Student: Which surface of the target, a head to tail adaptor, does this minibinder cover?
Target sequence: MTETERIRAALRISHTDADEEITQTIAAAKADMEAVGIRQQPEMDPLVMFCVELFCKSAFDFGGDKDWYQKRYRMLRDNMATMQKYQEGGVSGV
Starting binder: SEKEYEEAKEKLEKKRKELAKLLMEKLSDDPEWMKKVDEALEELVEANNELIKKKKELEKEKKQ

Predicted starting complex, target first:
């Protein structure tokens, strides 16, 4: 299952008409995390994917809870940026 | 001390796993799930702040 397919399912969208926007939003989330110093992990990291889900649900105003998702994305992102695991690209993840 | 740093590191890893488990268990639009996420995220933040503090204390010891 691709990241776009995972996020589409998480947004409860049953068609592919928004897939290009979803793909671009995922890329935006990853770029924002990289900008604060979160390094790419050697395997699919559940917290990185959780951040992507929170970002996308905020961007699409999922359930009308845009602000809830935005605040939790920022909180998790900023906290992860200070964790050694995410500063070193998986060195502490051995 | 180094022991306190290692304990804080283990606690953070435990909290990271607990938060990751919530992602695997539930649909993210459930109010009960949202409350559990808030609690787990707060605990993760506290554990990370404690680890950062212990890491800085250990680094001071190494510079001396």
């Amino acid at each position: 299952m691709t990241e776009t397919e995972r996020i589409r399912a998480a947004l409860r969208i049953s068609h592919t008409d928004a897939d290009e926007e979803i793909t671009q939003t995922i890329a935006a989330a990853k770029a924002d995390m990289e900008a604060v110093g979160i390094r790419q992990q050697p395997e699919m990291d559940p917290l990185v994917m959780f951040c992507v889900e929170l970002f996308c649900k905020s961007a699409f105003d999922f359930g009308g809870d845009k602000d809830w998702y935005q605040k939790r994305y920022r909180m998790l992102r900023d906290n992860m940026a200070t964790m050694q695991k995410y500063q070193e690209g998986g060195v502490s993840g051995v | 001390s180094e022991k306190e740093y290692e304990e804080a590191k283990e606690k953070l890893e435990k909290k990271r796993k607990e938060l990751a488990k919530l992602l695997m268990e539930k649909l993210s639009d459930d109010p009960e799930w949202m409350k559990k996420v808030d609690e787990a995220l707060e605990e993760l933040v506290e554990a990370n702040n404690e680890l950062i503090k212990k890491k800085k204390e250990l680094e001071k010891e190494k510079k001396q």

Tutor: A mostly helical face. The binder's two helices lie across the target's nonpolar Leu47, Phe50, Leu76 and Met83, with polar residues such as Arg72, Asn79 and Thr82 nearby. All structures and outcomes here are computed, not measured, so real binding may differ.

Student: With the starting binder as the reference, what does Asn48Leu do?

Tutor: It comes out far behind in the prediction. Binder Asn48 hydrogen bonds to target Thr82 and to both the backbone and side chain of Asn79. Leucine is similar in size but cannot make those bonds, which may be why the model finds no reliable placement for the binder.

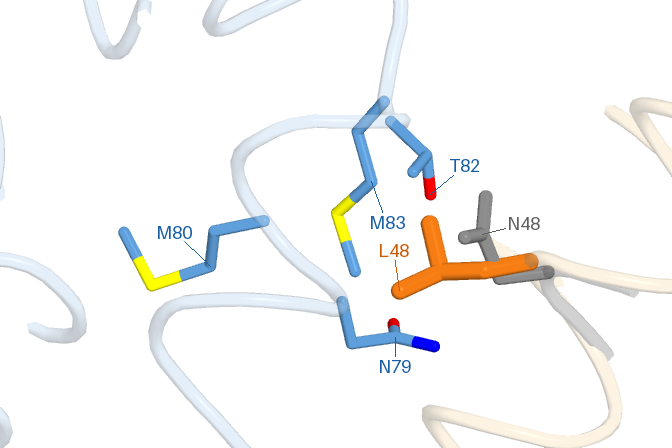
Asn48Leu on the earlier pose near Asn79, Thr82 and Met83, with the old side chain gray, the new one orange and target residues blue. Here and below, any dashes link polar atoms that lie close in one sampled model; the text counts only contacts that most of the models share.

Student: What about Ala20Phe/Lys55Gly?

Tutor: That step ranks far worse. Phe20 meets target Pro46 as alanine did, while Gly55 gives up a glancing touch on target Gln84. Binder Leu44 gains target Leu47, but binder Val37 leaves Phe50. The ring may crowd the interface, or glycine may loosen the helix.

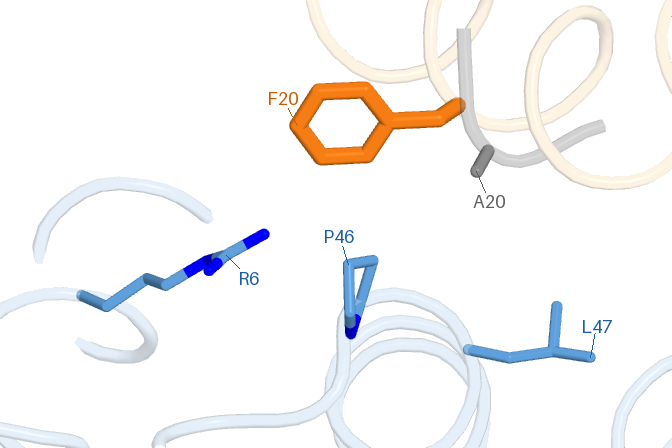
Ala20Phe beside target Arg6, Pro46 and Leu47.

Student: And Arg16Tyr/Leu44Ala/Ile52Phe?

Tutor: Together they are expected to hurt badly. Tyr16 keeps target Leu47 but lacks arginine's salt bridge to Asp45, Ala44 no longer reaches target Met83, and Phe52 only grazes Thr82, as isoleucine did. The binder also moves, so blame is hard to assign.

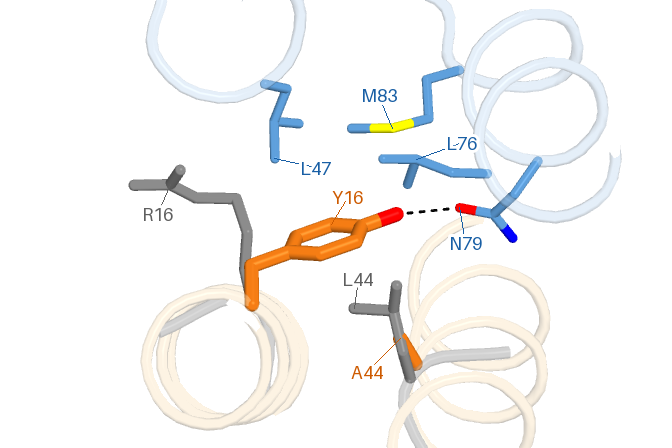
Arg16Tyr/Leu44Ala, with the old binder laid onto the new pose, near target Leu47, Leu76 and Met83.

Student: How does Leu41Ala/Asn48His fare?

Tutor: It is predicted to be very harmful, and no dependable arrangement emerges. Binder Leu41 lay against target Arg72, Met75 and Leu76, a space alanine is too small to fill. Histidine can hydrogen bond, but with a different geometry from asparagine. Either change could be responsible.

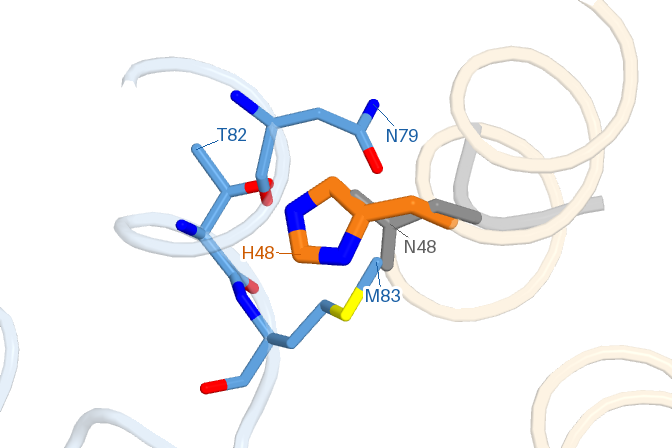
Asn48His on the earlier pose, near target Asn79, Thr82 and Met83.

Student: What happens with Leu19Phe/Asn48Lys?

Tutor: It ranks much worse, again without a trustworthy pose. Binder Leu19 sat among target Leu47, Phe50 and Leu76, where a ring may not fit. Lysine's long side chain can only donate hydrogen bonds, whereas asparagine's amide also accepts them.

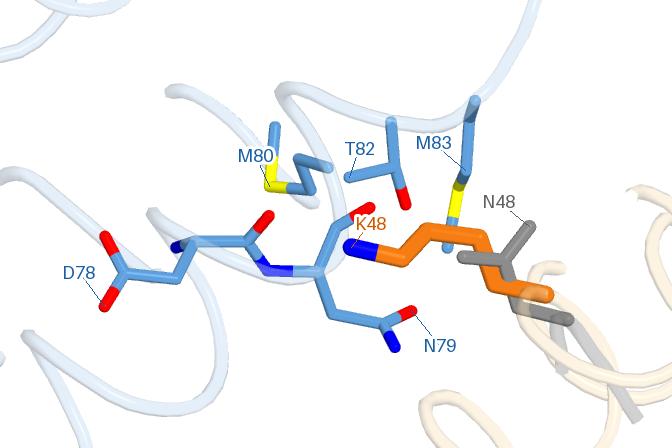
Asn48Lys on the earlier pose, near target Asp78, Asn79 and Thr82.

Student: What about Ser28Tyr/Leu44Phe/Ile52Leu?

Tutor: This comes out ahead in the prediction and becomes the reference. Ser28's hydrogen bonds to target Lys57 and Tyr69 give way to Tyr28 resting on and hydrogen bonding to target Glu53. Phe44 extends leucine's contact with target Met83 to Leu47 and Leu76, and Leu52 settles against Thr82. Binder Leu19 loses target Phe50, but fuller nonpolar coverage plausibly outweighs that, though no mutation can be credited alone.

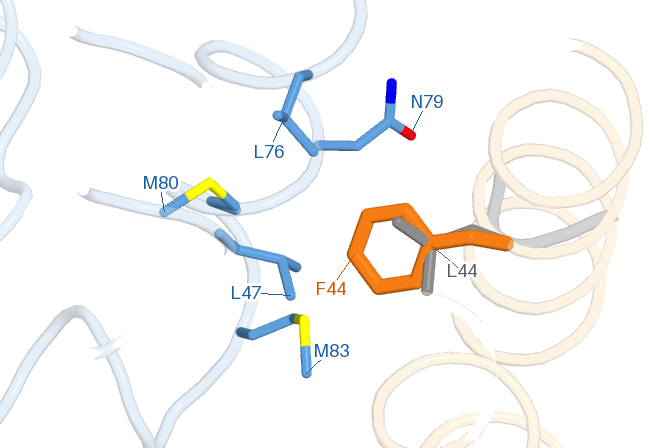
Leu44Phe among target Leu47, Leu76, Met80 and Met83.

Student: And Asn49Gln?

Tutor: It is predicted to be helpful, so the reference takes it on. Binder Asn49 only brushed target Asn79, while glutamine hydrogen bonds to it. The extra methylene apparently brings the same amide within reach.

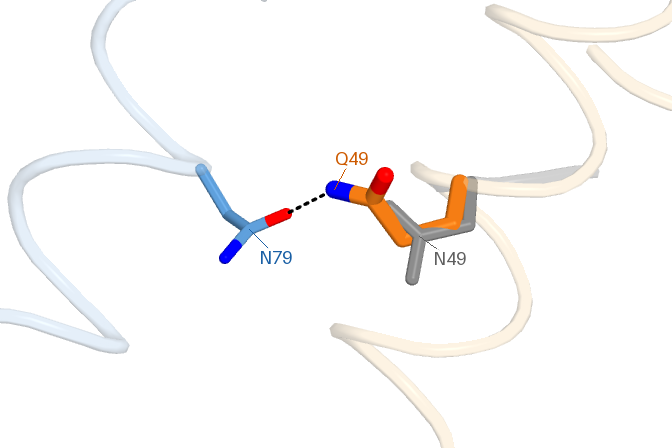
Asn49Gln beside target Asn79.

Student: How does Tyr28Phe/Asp29Ser/Leu52Gly do?

Tutor: It ranks far worse. Without the hydroxyl, Phe28 cannot hydrogen bond to target Glu53 and lies against Phe62 instead. Ser29 trades a salt bridge with target Arg12 for hydrogen bonds to Asp65 and Tyr69. Gly52 loses target Thr82, and binder Gln49's bond to Asn79 goes too. The loop's new contacts seem not to repay these losses.

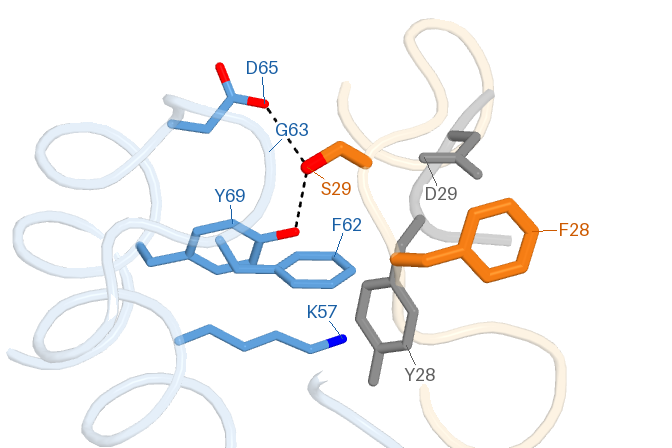
Tyr28Phe/Asp29Ser, with the old binder laid onto the new pose, near target Phe62, Asp65 and Tyr69.

Student: What does Asp29Glu/Phe44Met/Gln49Met do?

Tutor: It is expected to hurt considerably. Glu29 preserves the salt bridge to target Arg12, so suspicion falls on the others. Met44 keeps target Leu47 and Met83 but misses Leu76 and Met80, which the ring reached, and Met49 has no amide to bond with target Asn79.

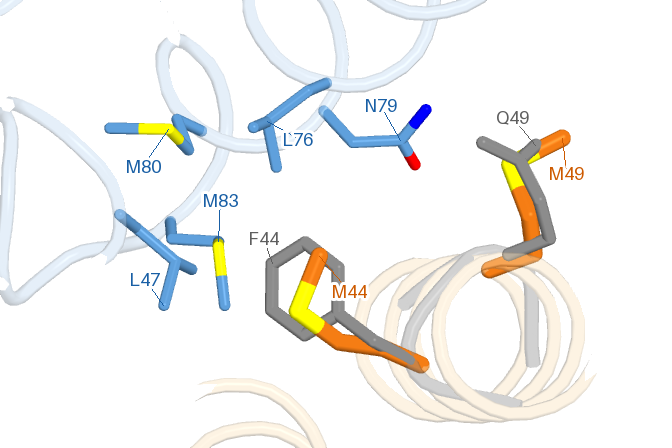
Phe44Met/Gln49Met near target Leu47, Leu76, Asn79 and Met83.

Student: And Asp29Gly/Met34Glu?

Tutor: The pair ranks better and joins the reference. Gly29 gives up the salt bridge to target Arg12, and Glu34 makes no lasting contact where methionine skimmed target Trp68. The gains lie elsewhere: binder Tyr28 reaches target Ala9, and binder Lys26 lies against Arg6 despite their shared positive charge. Glycine may let the loop settle differently, but its effect is not separated from Glu34's.

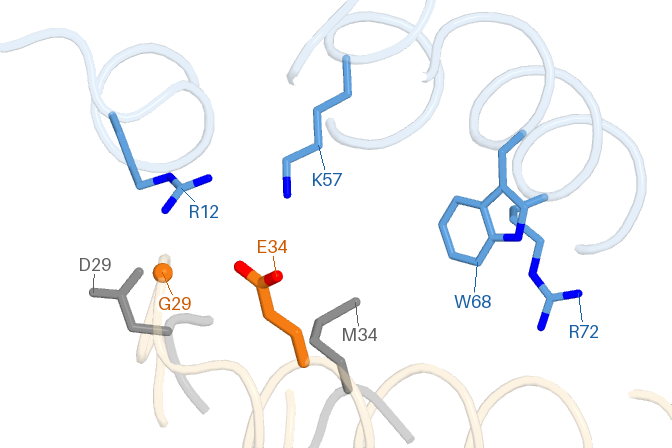
Asp29Gly/Met34Glu near target Arg12, Trp68 and Arg72.

Student: What about Lys3Arg/Ala20Val/Lys56Ala?

Tutor: That comes out well behind in the prediction. Binder positions 3 and 56 stay clear of the target before and after. Val20 adds target Leu47 to alanine's contact with Pro46, but the binder is displaced and its Leu19 loses Leu47. As with Phe20, extra bulk may be the trouble, though neither appears alone.

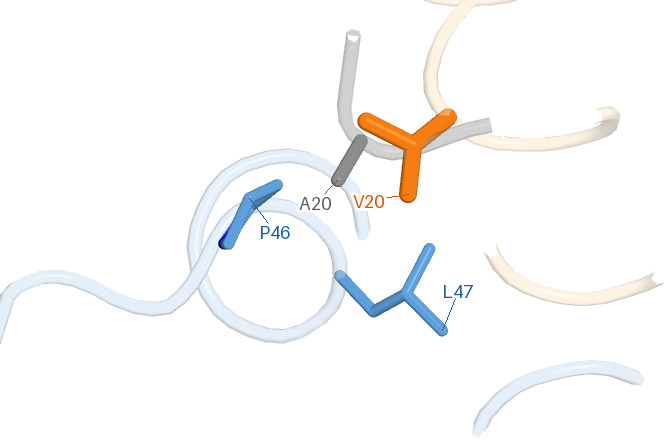
Ala20Val beside target Pro46 and Leu47.

Student: How does Lys26Met fare?

Tutor: It is predicted to be strongly harmful. Methionine removes the positive charge near target Arg6, yet hardly meets that residue. Binder Tyr28 also loses target Ala9, Leu41 loses Phe50, and Glu42 no longer leans on Arg72. Lysine may help hold the loop in place, but the contacts do not show how.

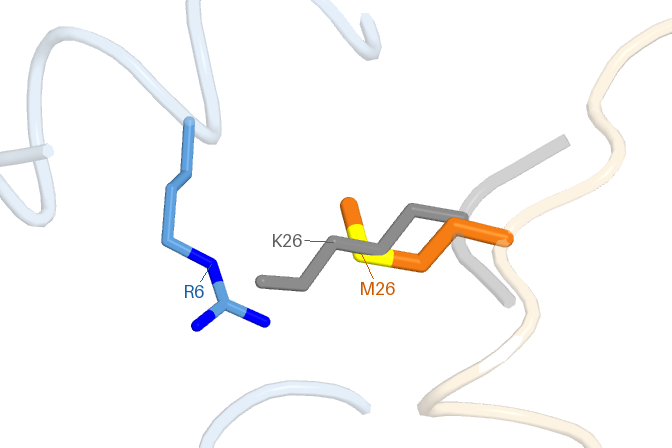
Lys26Met beside target Arg6.

Student: And Leu23Phe/Asn48Gln?

Tutor: It ranks worse, though less severely than the other losing steps so far. Phe23 keeps target Pro46 and Phe50, exchanging Leu47 for Met49 and Glu53. Gln48 still hydrogen bonds to target Thr82, but only rests against Asn79 instead of bonding to it. Binder Lys26 swings from target Arg6 to Glu53. Retaining an amide at 48 may limit the damage.

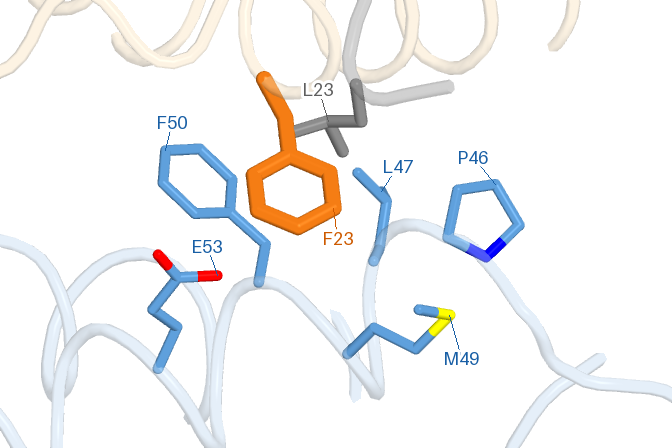
Leu23Phe among target Pro46, Leu47, Met49, Phe50 and Glu53.

Student: What happens with Arg16Lys/Tyr28Ser/Asp38Ile?

Tutor: They are expected to hurt a great deal. Lys16 stays on target Leu47 and near the positive Lys85. Ser28 forfeits tyrosine's hold on target Ala9, Ala10 and Glu53, while Ile38 keeps Trp68 but cannot form aspartate's salt bridge with Arg72. Those last two changes are the likelier causes.

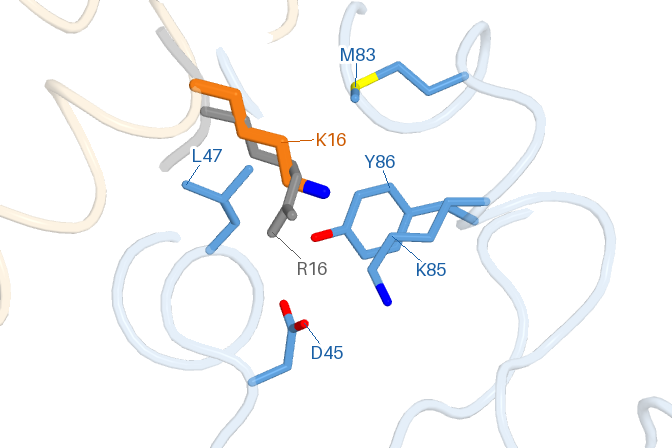
Arg16Lys near target Leu47, Met83 and Lys85.

Student: What about Ala20Phe/Phe44Trp/Val45Ala?

Tutor: This ranks much worse. Phe20 still meets target Pro46, Trp44 adds Asn79 and Met80 to phenylalanine's partners, and Ala45 loses valine's snug contact with target Met75 and Asn79. The binder repositions, and its Leu12 leaves target Met83. A larger ring touching more residues does not guarantee a better fit.

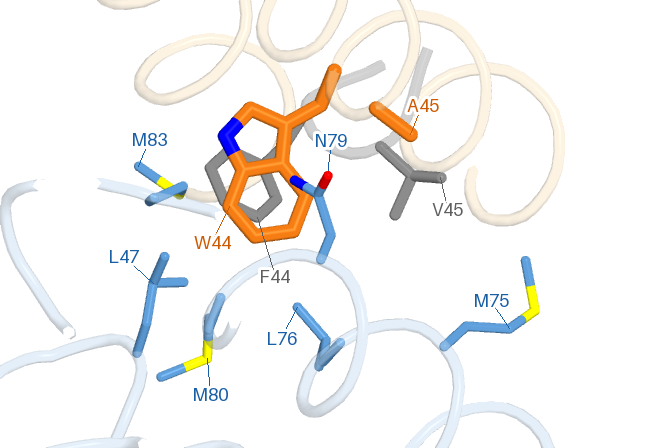
Phe44Trp/Val45Ala near target Leu47, Met75, Leu76, Asn79 and Met83.

Student: And Val45Ala alone?

Tutor: It comes out far behind in the prediction. Alanine keeps target Met75 but loses Asn79, and in the distant loop, binder Lys26 and Tyr28 lose contact with target Arg6, Ala9 and Ala10. Valine's branches may help seat the whole binder. This mutation could account for much of the previous result, so tryptophan's own effect stays uncertain.

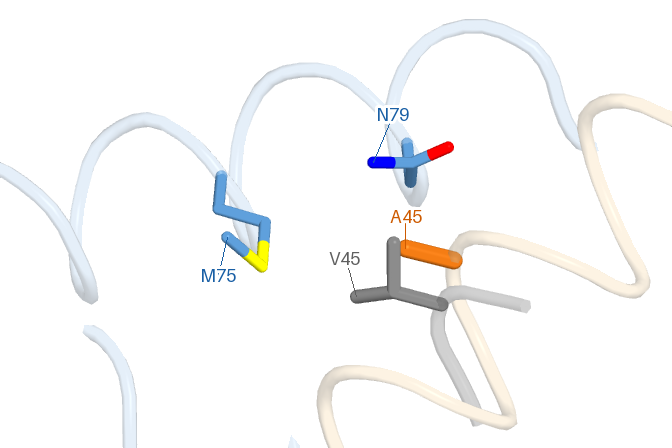
Val45Ala beside target Met75 and Asn79.

Student: How does Val37Lys/Phe44Gly/Leu52Gln do?

Tutor: It is predicted to be very harmful, leaving the model unable to place the binder reliably. Lys37 brings charge where valine met target Phe50, Gly44 removes the ring covering Leu47, Leu76 and Met83, and Gln52 replaces a nonpolar partner of Thr82. Each is a plausible cause.

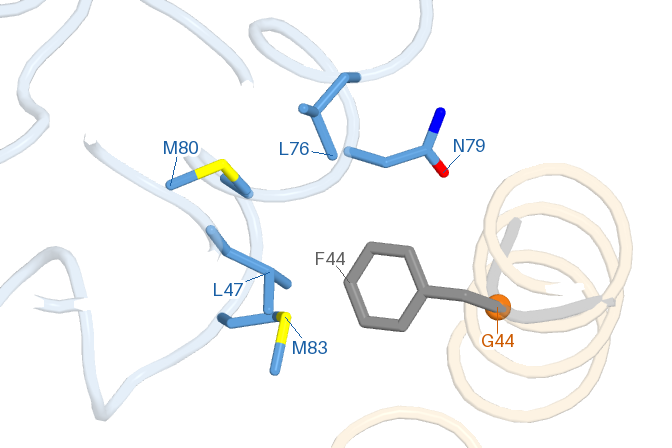
Phe44Gly on the earlier pose, near target Leu47, Leu76 and Met83.

Student: Which design is best overall?

Tutor: The reference carrying Ser28Tyr/Asp29Gly/Met34Glu/Leu44Phe/Asn49Gln/Ile52Leu. It ranks far better than the start, and its predicted interface is confident.
Final binder: SEKEYEEAKEKLEKKRKELAKLLMEKLYGDPEWEKKVDEALEEFVEANQELLKKKKELEKEKKQ

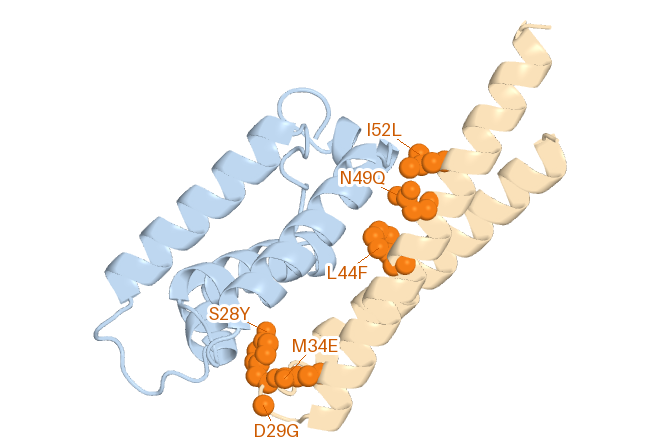
The final complex, with the target pale blue, the binder pale orange and side chains that differ from the start as orange spheres.

Student: So what does this target want from a binder?

Tutor: The predictions favor a nonpolar center: binder Leu19, Leu23, Val37, Leu41 and Phe44 covering target Leu47, Phe50, Leu76 and Met83, with a small Ala20 against Pro46. They favor amides at binder 48 and 49, asparagine then glutamine, bonding to target Asn79 and, from 48, Thr82, flanked by Val45 and Leu52. At the edges, they favor binder Asp38 paired with target Arg72, and a loop with Lys26, Tyr28 and Gly29, its tyrosine bonding to target Glu53.

The clearest things to avoid, each seen alone, are leucine at 48, alanine at 45 and methionine at 26. Combined mutations also caution against bulk at 20 and against shrinking or charging the nonpolar center. A salt bridge to target Arg12 appears dispensable.